Biochemist: The target is a DUF4265 domain-containing protein from Myroides, possibly just one domain of it, and the binder is an 86-residue minibinder.

Target: MEDQYQQILVRYYSNVLEENTVETFWGKVVDEKEGLYQVDNIPFYGPDFSCDDVVFAEYDETEKTLTYRYVAKASGNSTVQVIVQNEKYNLEDLYNEILYAGTEIEVLSDQYFVINVPNKTDYKNVVAILAELEDETVITYAEPLLAPKHSADLRSK

Starting binder: GPSERYSVNKEELERQAAEFRERYPELAARLESADDDEAIRVYKEILRELNAAGDSEGVLLLFAFVIEQFPSLPGVFAFRFLRPPR

A model of the two together, with the target as the first chain:
């Protein structure tokens, strides 16, 4: 059976723009009657959810489209945001170093990408790479959503 | 599975940017006439206007247009998520 996908809108507040704005993502239909969708993107900017989360969404009369409301079931994945500061660093090498730690990435531009950290991935291994790249001024990064398991990874040993 | 790399649909972003210019020529002109120092201020003003009009589609198209006009801005929007050095 082919999976069915819906485009879903999320409205969030941007600190940089000092205004609410929107982002869209793909949701794989889990239960359309109950408004449940599994997130099929790594969020770029706004949402408090990660790839593979099951979210509730419903038609919003103001937005005039299917609109995110809340996470119904967390995947346990984490989201990391990365700004590339040294574009002379080989981007393919950069992506591969992060991917080899057991992650997924979604690229917006040469300057910005996001990482999905699967729940089973040891986050210490991911942070070791990110911290080294940040110390070398290749990147800066942020953790808009860090799952409890990945927080625990950082506290162990 | 893990270790996968994806990219945004660049063709769709280009289409959306072109649609913004076509549908909102005066707003596009305001952004096109802004210098780099004014880009965020003009973006904030236009965003506020589109939000006040309840035009969520316009806000989506605006983002695509801004990415095209100001290639350095994608990272700027993430500033609030930056963490201090470890």
């Amino acid at each position: 059976m082919e999976d069915q996908y819906q485009q879903i809108l999320v409205r969030y507040y941007s600190n940089v723009l000092e205004e609410n704005t929107v982002e869209t993502f793909w949701g794989k239909v889990v239960d359309e009657k109950e408004g449940l969708y599994q997130v099929d993107n790594i969020p770029f900017y706004g949402p408090d959810f990660s790839c593979d989360d099951v979210v509730f969404a419903e038609y919003d009369e103001t937005e005039k489209t299917l609109t995110y409301r809340y996470v119904a079931k967390a995947s346990g994945n984490s989201t990391v945001q990365v700004i590339v500061q040294n574009e002379k660093y080989n981007l393919e090498d950069l992506y591969n170093e992060i991917l080899y730690a057991g992650t997924e990435i979604e690229v917006l531009s040469d300057q910005y990408f996001v990482i999905n950290v699967p729940n089973k991935t040891d986050y210490k291994n991911v942070v070791a790479i990110l911290a080294e790249l940040e110390d070398e001024t290749v990147i800066t990064y942020a953790e808009p959503l860090l799952a409890p398991k990945h927080s625990a990874d950082l506290r162990s040993k | 599975g893990p270790s996968e790399r994806y990219s945004v649909n660049k063709e769709e972003l280009e289409r959306q940017a072109a649609e913004f210019r076509e549908r909102y020529p005066e707003l596009a002109a305001r952004l096109e006439s802004a210098d780099d120092d004014e880009a965020i201020r003009v973006y904030k003003e236009i965003l506020r206007e589109l939000n006040a009009a309840g035009d969520s589609e316009g806000v989506l198209l605006l983002f695509a247009f801004v990415i095209e006009q100001f290639p350095s801005l994608p990272g700027v929007f993430a500033f609030r998520f930056l963490r201090p050095p470890r």

How does it sit?

Structural biologist: The structures are computed, and so is every verdict on whether a swap helps, hurts or leaves binding alone; nothing is measured. The binder's N-terminal loop makes backbone hydrogen bonds with target I105 and V107. Helix 3 lies along the target's L17 to T21 stretch, helix 4 covers target V22 to T24 and reaches Y45, and helix 5 meets target Y45, Q81 and A142.

Biochemist: What does the swap K10→S do, in the binder's helix 1?

Structural biologist: Predicted binding is essentially unchanged. Neither lysine nor serine keeps a steady contact with the target, so the starting design remains the running best.

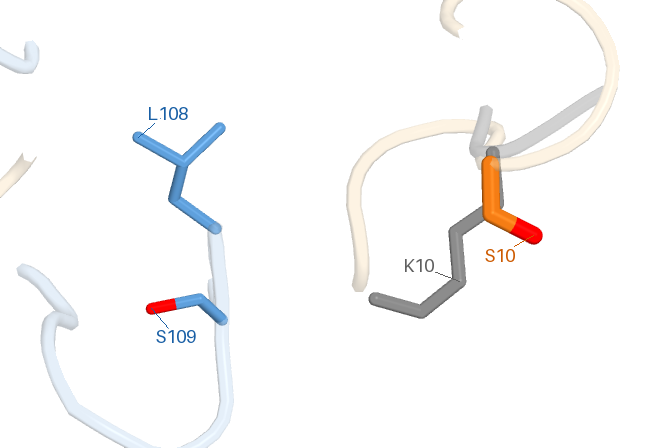
Binder swap K10→S near target L108 and S109, with the old side chain gray, the new one orange and target residues blue. In every panel, a dashed line is a polar contact in that particular model; the text counts only contacts that most of the models share.

Biochemist: And K44→R, in helix 3?

Structural biologist: It is predicted to improve binding and becomes the running best. Lysine touches target L17 and forms a salt bridge with target E18. Arginine gives up that bridge, stays against L17 and hydrogen-bonds to the backbone of target V16 and L17. Its guanidinium group offers several donors, which probably suits the carbonyls of this loop.

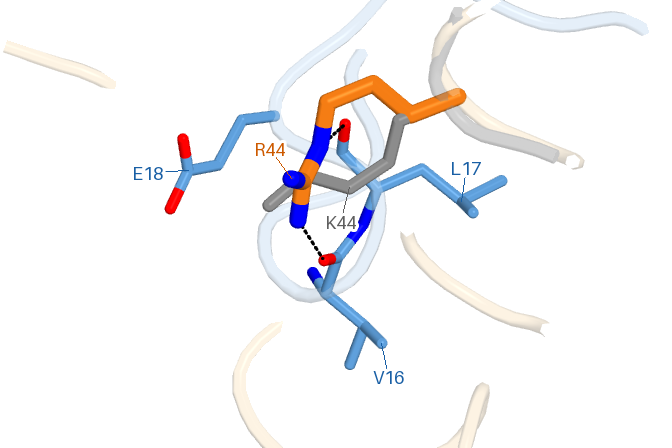
Binder swap K44→R with target V16, L17 and E18.

Biochemist: How about I40→L in helix 3, L60→N in helix 4 and L82→Q in the C-terminal loop?

Structural biologist: Together they are predicted to impair binding, so they are dropped. Binder position 40 keeps target V16 but loses L17. The new asparagine only grazes target V22, E23 and T24, and the glutamine only grazes target A142, where the leucines sat snugly. Lost hydrophobic contact is plausible, but no single swap can be blamed.

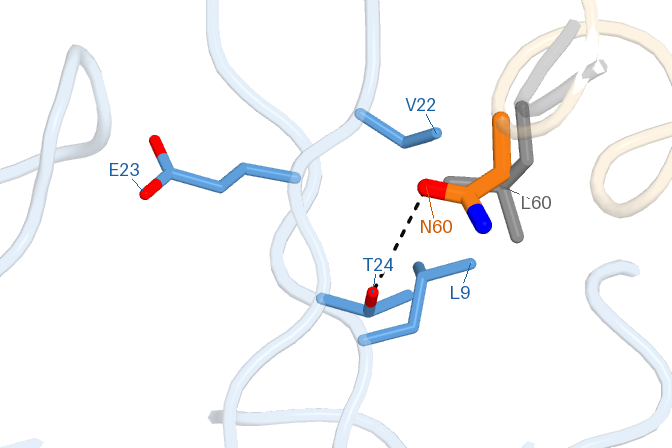
Binder swap L60→N with target L9, V22, E23 and T24.

Biochemist: What of R44→M and L47→S in helix 3, with P85→F near the C-terminus?

Structural biologist: This candidate is predicted to impair binding severely and is discarded. It yields no trustworthy placement, so its contacts can't be read. It removes both the arginine that bonds to the target's loop and the leucine lying against target L17, E19 and T21, while the proline only brushed target N15.

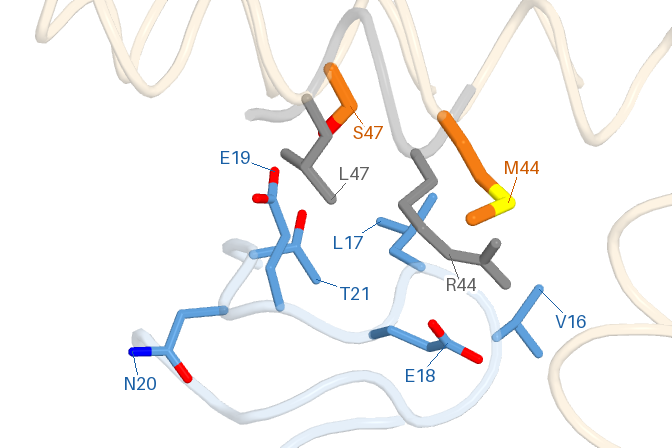
Binder swaps L47→S and R44→M with target V16 through T21.

Biochemist: Suppose helix 5 takes P71→F, R80→W and F81→W.

Structural biologist: The trio is predicted to impair binding and isn't kept. Binder F71 settles against target D110 and Q111, position 80 trades target N15 for V16, and position 81 stays marginal. The binder shifts and its N-terminal loop loses hydrogen bonds, so the added bulk may fit poorly.

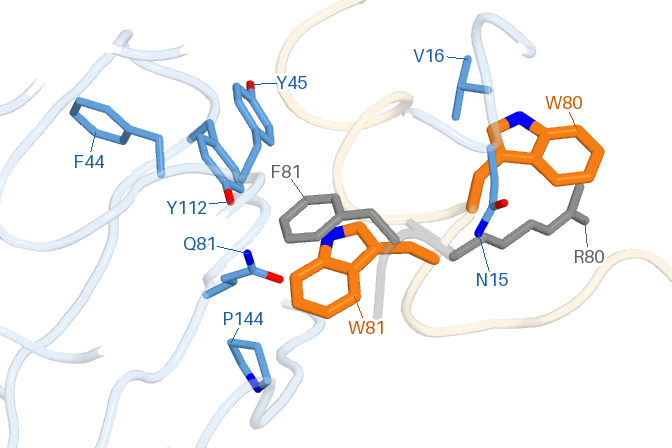
Binder swaps F81→W and R80→W with target N15, V16, F44, Y45 and Q81.

Biochemist: What happens with R48→D, in helix 3?

Structural biologist: A large impairment of binding is predicted, so arginine stays. It forms a salt bridge with target E19, whereas aspartate puts a negative charge beside that glutamate. Attraction turning into repulsion is the likely cause.

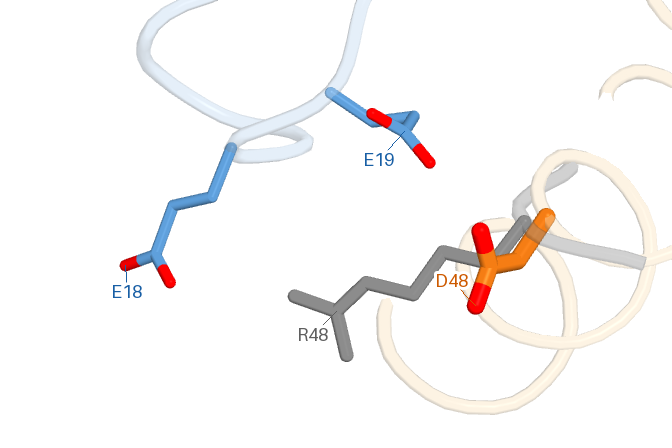
Binder swap R48→D with target E18 and E19.

Biochemist: And F63→L, in helix 4?

Structural biologist: That is predicted to impair binding, and we keep phenylalanine. Its ring rests against target Y45, while leucine loses that contact and just skims target V22. The binder shifts, and its P74 loses a backbone hydrogen bond to target Y45. The ring seems to help seat this region.

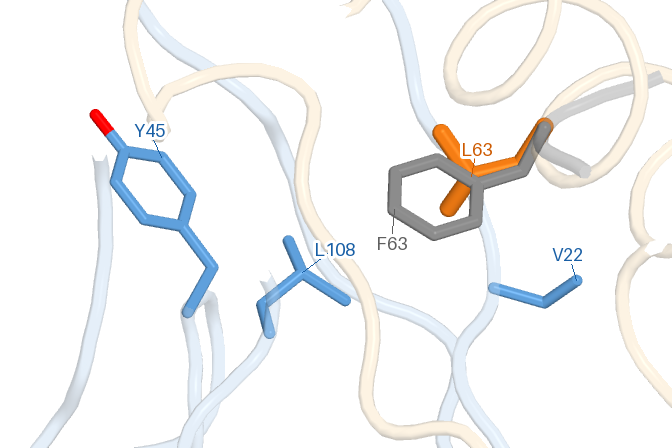
Binder swap F63→L with target V22, Y45 and L108.

Biochemist: How does N51→Y fare, in helix 3?

Structural biologist: It is predicted to impair binding sharply and is set aside. Asparagine hydrogen-bonds to target R11, E19 and the backbone of N20. Tyrosine leans on R11 and N20 but keeps only the bond to R11. A compact amide, able to donate and accept, apparently fits this polar spot better.

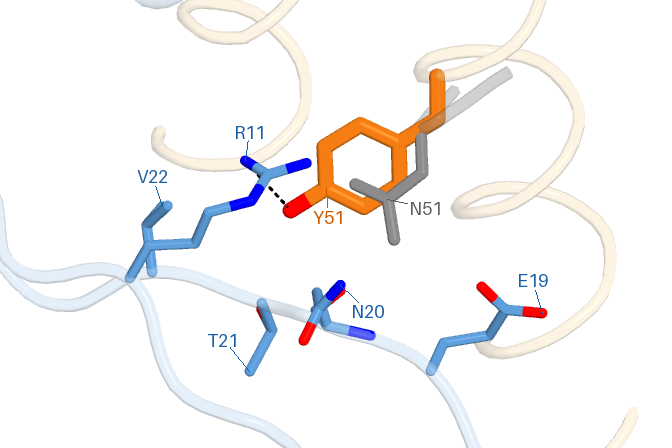
Binder swap N51→Y with target R11, E19, N20, T21 and V22.

Biochemist: What about R44→M alone?

Structural biologist: Even alone it is predicted to impair binding greatly, so R44 stays. Methionine still touches target L17, but it cannot donate hydrogen bonds to the loop's backbone, and the binder shifts. Length without a polar, positive tip seems insufficient. This swap could account for much of the loss in the earlier candidate containing it.

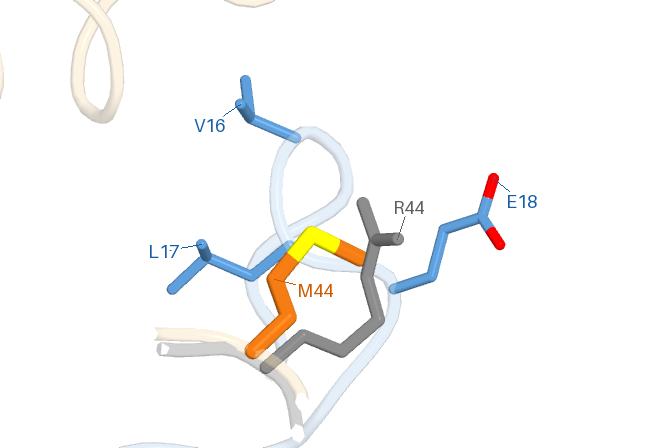
Binder swap R44→M with target V16, L17 and E18.

Biochemist: Take L60→A in helix 4, with P74→F and F81→L in helix 5.

Structural biologist: The combination is predicted to impair binding and goes no further. Alanine has little of leucine's reach toward target V22 to T24. Binder F74 keeps the backbone bond to target Y45 and adds contact with target Y112, while position 81 remains peripheral. The binder also shifts, and the individual effects can't be separated.

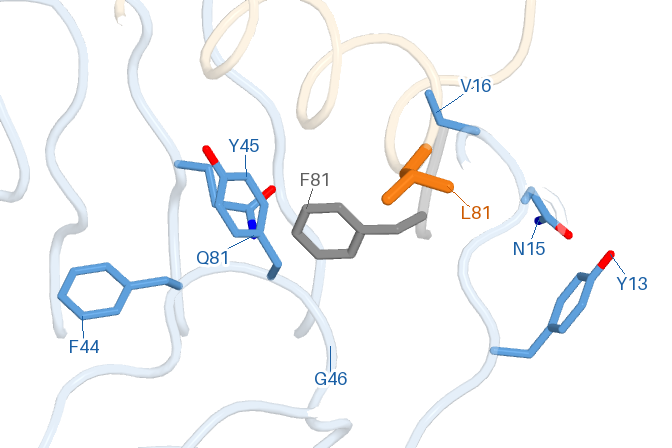
Binder swap F81→L with target N15, V16, F44, Y45 and Q81.

Biochemist: And F77→L, in helix 5?

Structural biologist: This swap is predicted to improve binding, giving a new running best that also carries R44. Leucine keeps phenylalanine's contacts with target L17 and Y45 but releases V16, and binder I67 now reaches target L108. Perhaps the smaller hydrophobic side chain lets the helices settle closer.

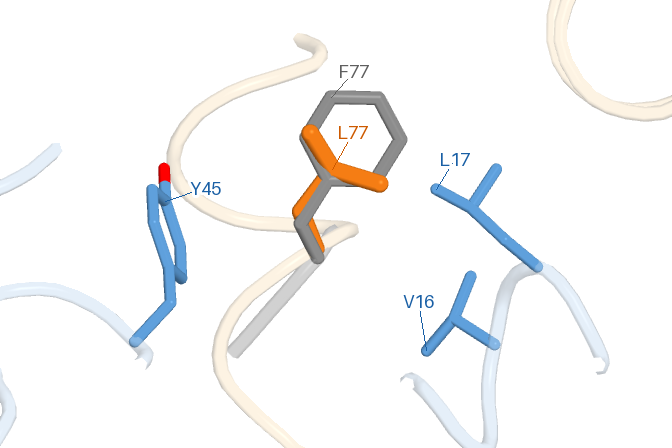
Binder swap F77→L with target V16, L17 and Y45.

Biochemist: What does G75→P do in that helix?

Structural biologist: It is predicted to preserve binding at about the same level, so the running best stands. Proline lies against target I83, Q111 and Y112, a surface glycine hardly reaches. The extra contact brings no clear gain.

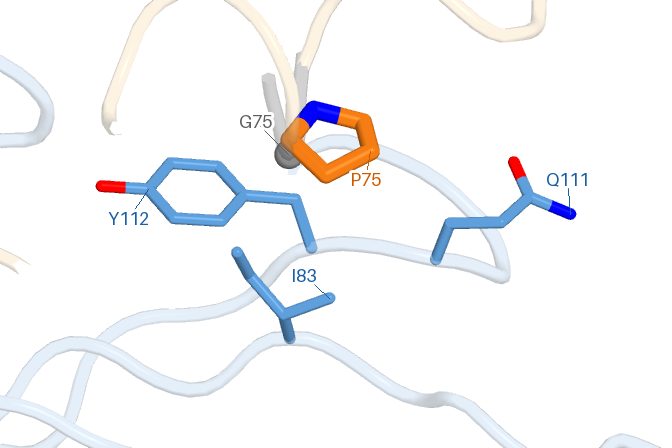
Binder swap G75→P with target I83, Q111 and Y112.

Biochemist: How about L77→Q?

Structural biologist: Glutamine is predicted to impair binding, so leucine remains. The amide gains a hydrogen bond to target Y12 and keeps contact with Y45, but loses L17, and binder I67 leaves target L108. The new bond probably doesn't repay the lost hydrophobic fit.

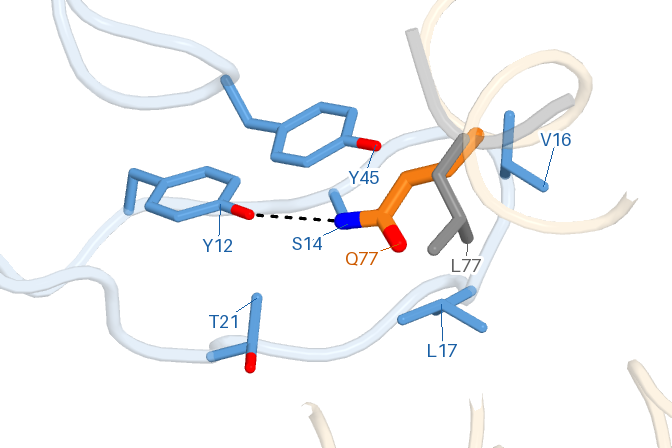
Binder swap L77→Q with target Y12, L17 and Y45.

Biochemist: What if V8→R in helix 1 joins P74→A and G75→P?

Structural biologist: The set is predicted to improve binding, and all three enter the running best. Binder position 8 leaves target V107 and L108 to lie against Y5 and W26 and form a salt bridge with D40. The binder shifts: its Y6 loses backbone bonds to target I105 and V107, while its R5 gains salt bridges with target D40, D52 and E104. Binder A74 keeps the old proline's contacts, and P75 covers target I83, Q111 and Y112. G75→P alone was neutral, so the gain presumably needs at least one of the other swaps.

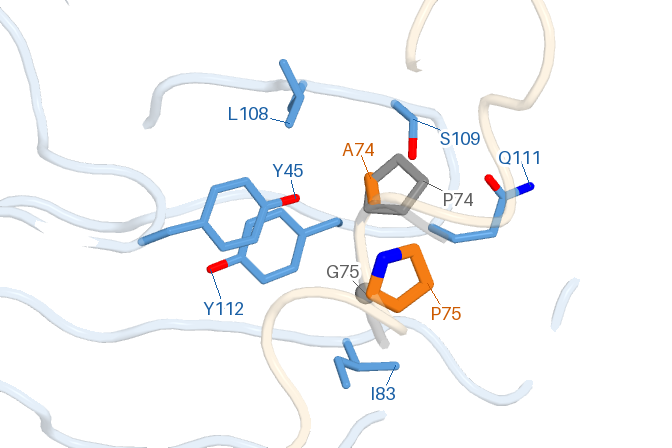
Binder swaps P74→A and G75→P with target Y45, I83, L108, Q111 and Y112.

Biochemist: Then S56→Y in helix 4, with P75→L and L77→M?

Structural biologist: They are predicted to impair binding and are not adopted. Serine hydrogen-bonds to target R11 and E63, whereas tyrosine merely rests against R11 and T62. Binder positions 75 and 77 keep their partners, which makes the lost bonds a suspect, though nothing isolates that swap.

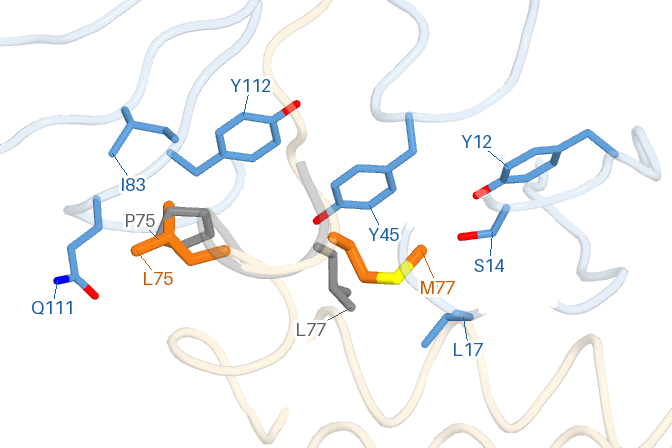
Binder swaps P75→L and L77→M with target L17, Y45, I83, Q111 and Y112.

Biochemist: And R83→K, in the C-terminal loop?

Structural biologist: The prediction is impaired binding, so arginine stays. It has no steady target contact here, and lysine only brushes target Q85. Far away, binder R5 loses its bridge to target D52, but the local contacts don't explain the result.

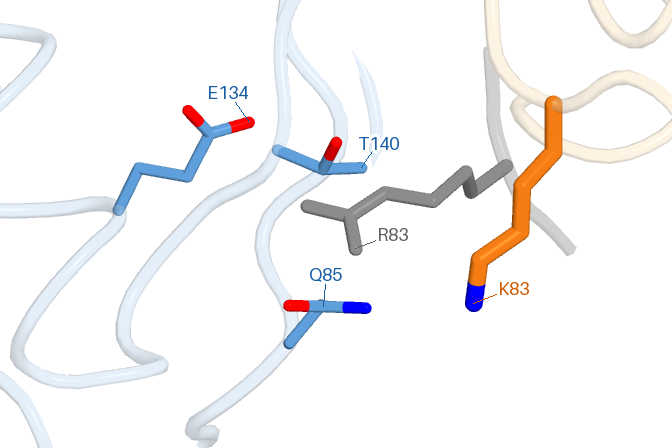
Binder swap R83→K with target Q85, E134 and T140.

Biochemist: What about Y43→W in helix 3, G54→P in the following loop, and R83→L?

Structural biologist: This candidate is predicted to impair binding, leaving the running best unchanged. Tryptophan touches target L17 as tyrosine did, proline sits closer to target T62, and binder position 83 still has no steady partner. Binder Y6 loses target N41, I42 and C51, but no clear cause emerges.

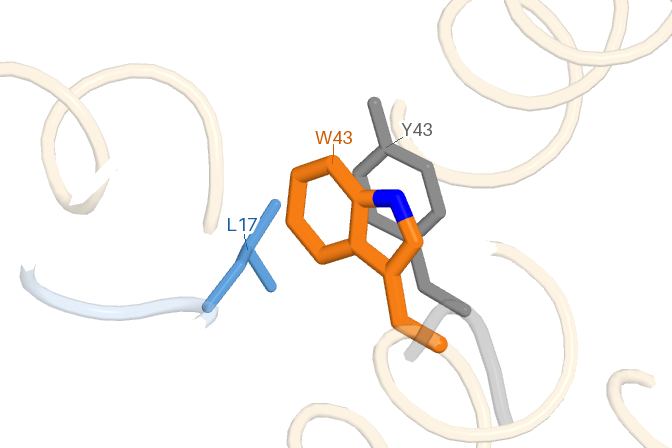
Binder swap Y43→W with target L17.

Biochemist: And E12→F in helix 1, with R44→I and P75→I?

Structural biologist: They are predicted to impair binding heavily and are dropped. Binder position 12 still touches target Q7 and W26, while position 75 loses target Y112. Binder I44 touches target L17 without arginine's backbone bonds. That echoes the methionine result, although the other swaps may contribute.

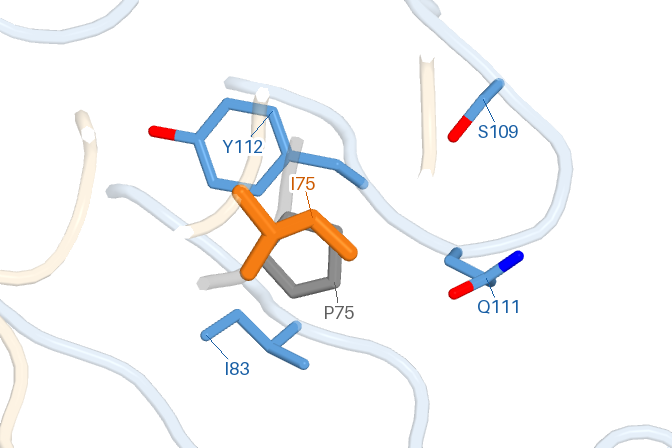
Binder swap P75→I with target I83, S109, Q111 and Y112.

Biochemist: Which design comes out best overall?

Structural biologist: The one carrying V8→R, K44→R, P74→A, G75→P and F77→L. It is predicted to improve binding greatly over the start, and its interface is modelled with confidence.

Final binder: GPSERYSRNKEELERQAAEFRERYPELAARLESADDDEAIRVYREILRELNAAGDSEGVLLLFAFVIEQFPSLAPVLAFRFLRPPR

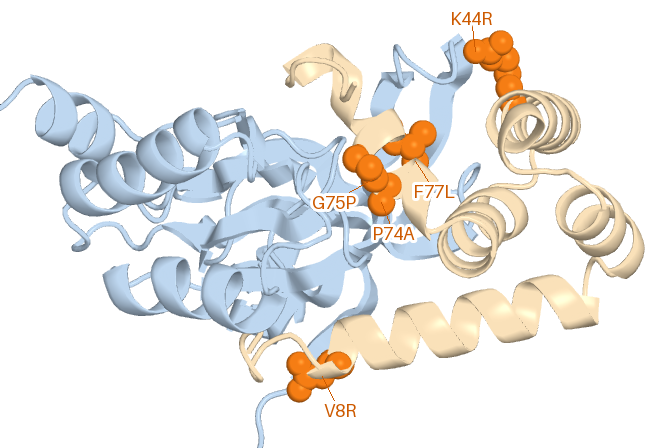
The final complex, with the target pale blue, the binder pale orange and side chains that differ from the start as orange spheres.

Biochemist: So what does this target want from a binder?

Structural biologist: Along the target's V16 to N20 stretch, the predictions favor specific polar partners on the binder: arginine at 44 for the loop backbone, a positive side chain at 48 for E19, and a compact amide at 51. Around target Y45 and L17, they favor an aromatic ring at binder 63 and a leucine-sized hydrophobic side chain at 77.

With support only from combined swaps, they also favor binder R5 and R8 facing the target's acidic patch around D40, A74 and P75 near target Y112, leucines at binder 47 and 60, and a small hydrogen-bonding residue at 56.

They disfavor a hydrophobic replacement at binder 44, an acid at 48, a bulky ring at 51, leucine at 63, glutamine at 77 and, for unclear reasons, lysine at 83. Added contact alone is no guarantee of better predicted binding, especially when it costs a hydrogen bond to the target's backbone.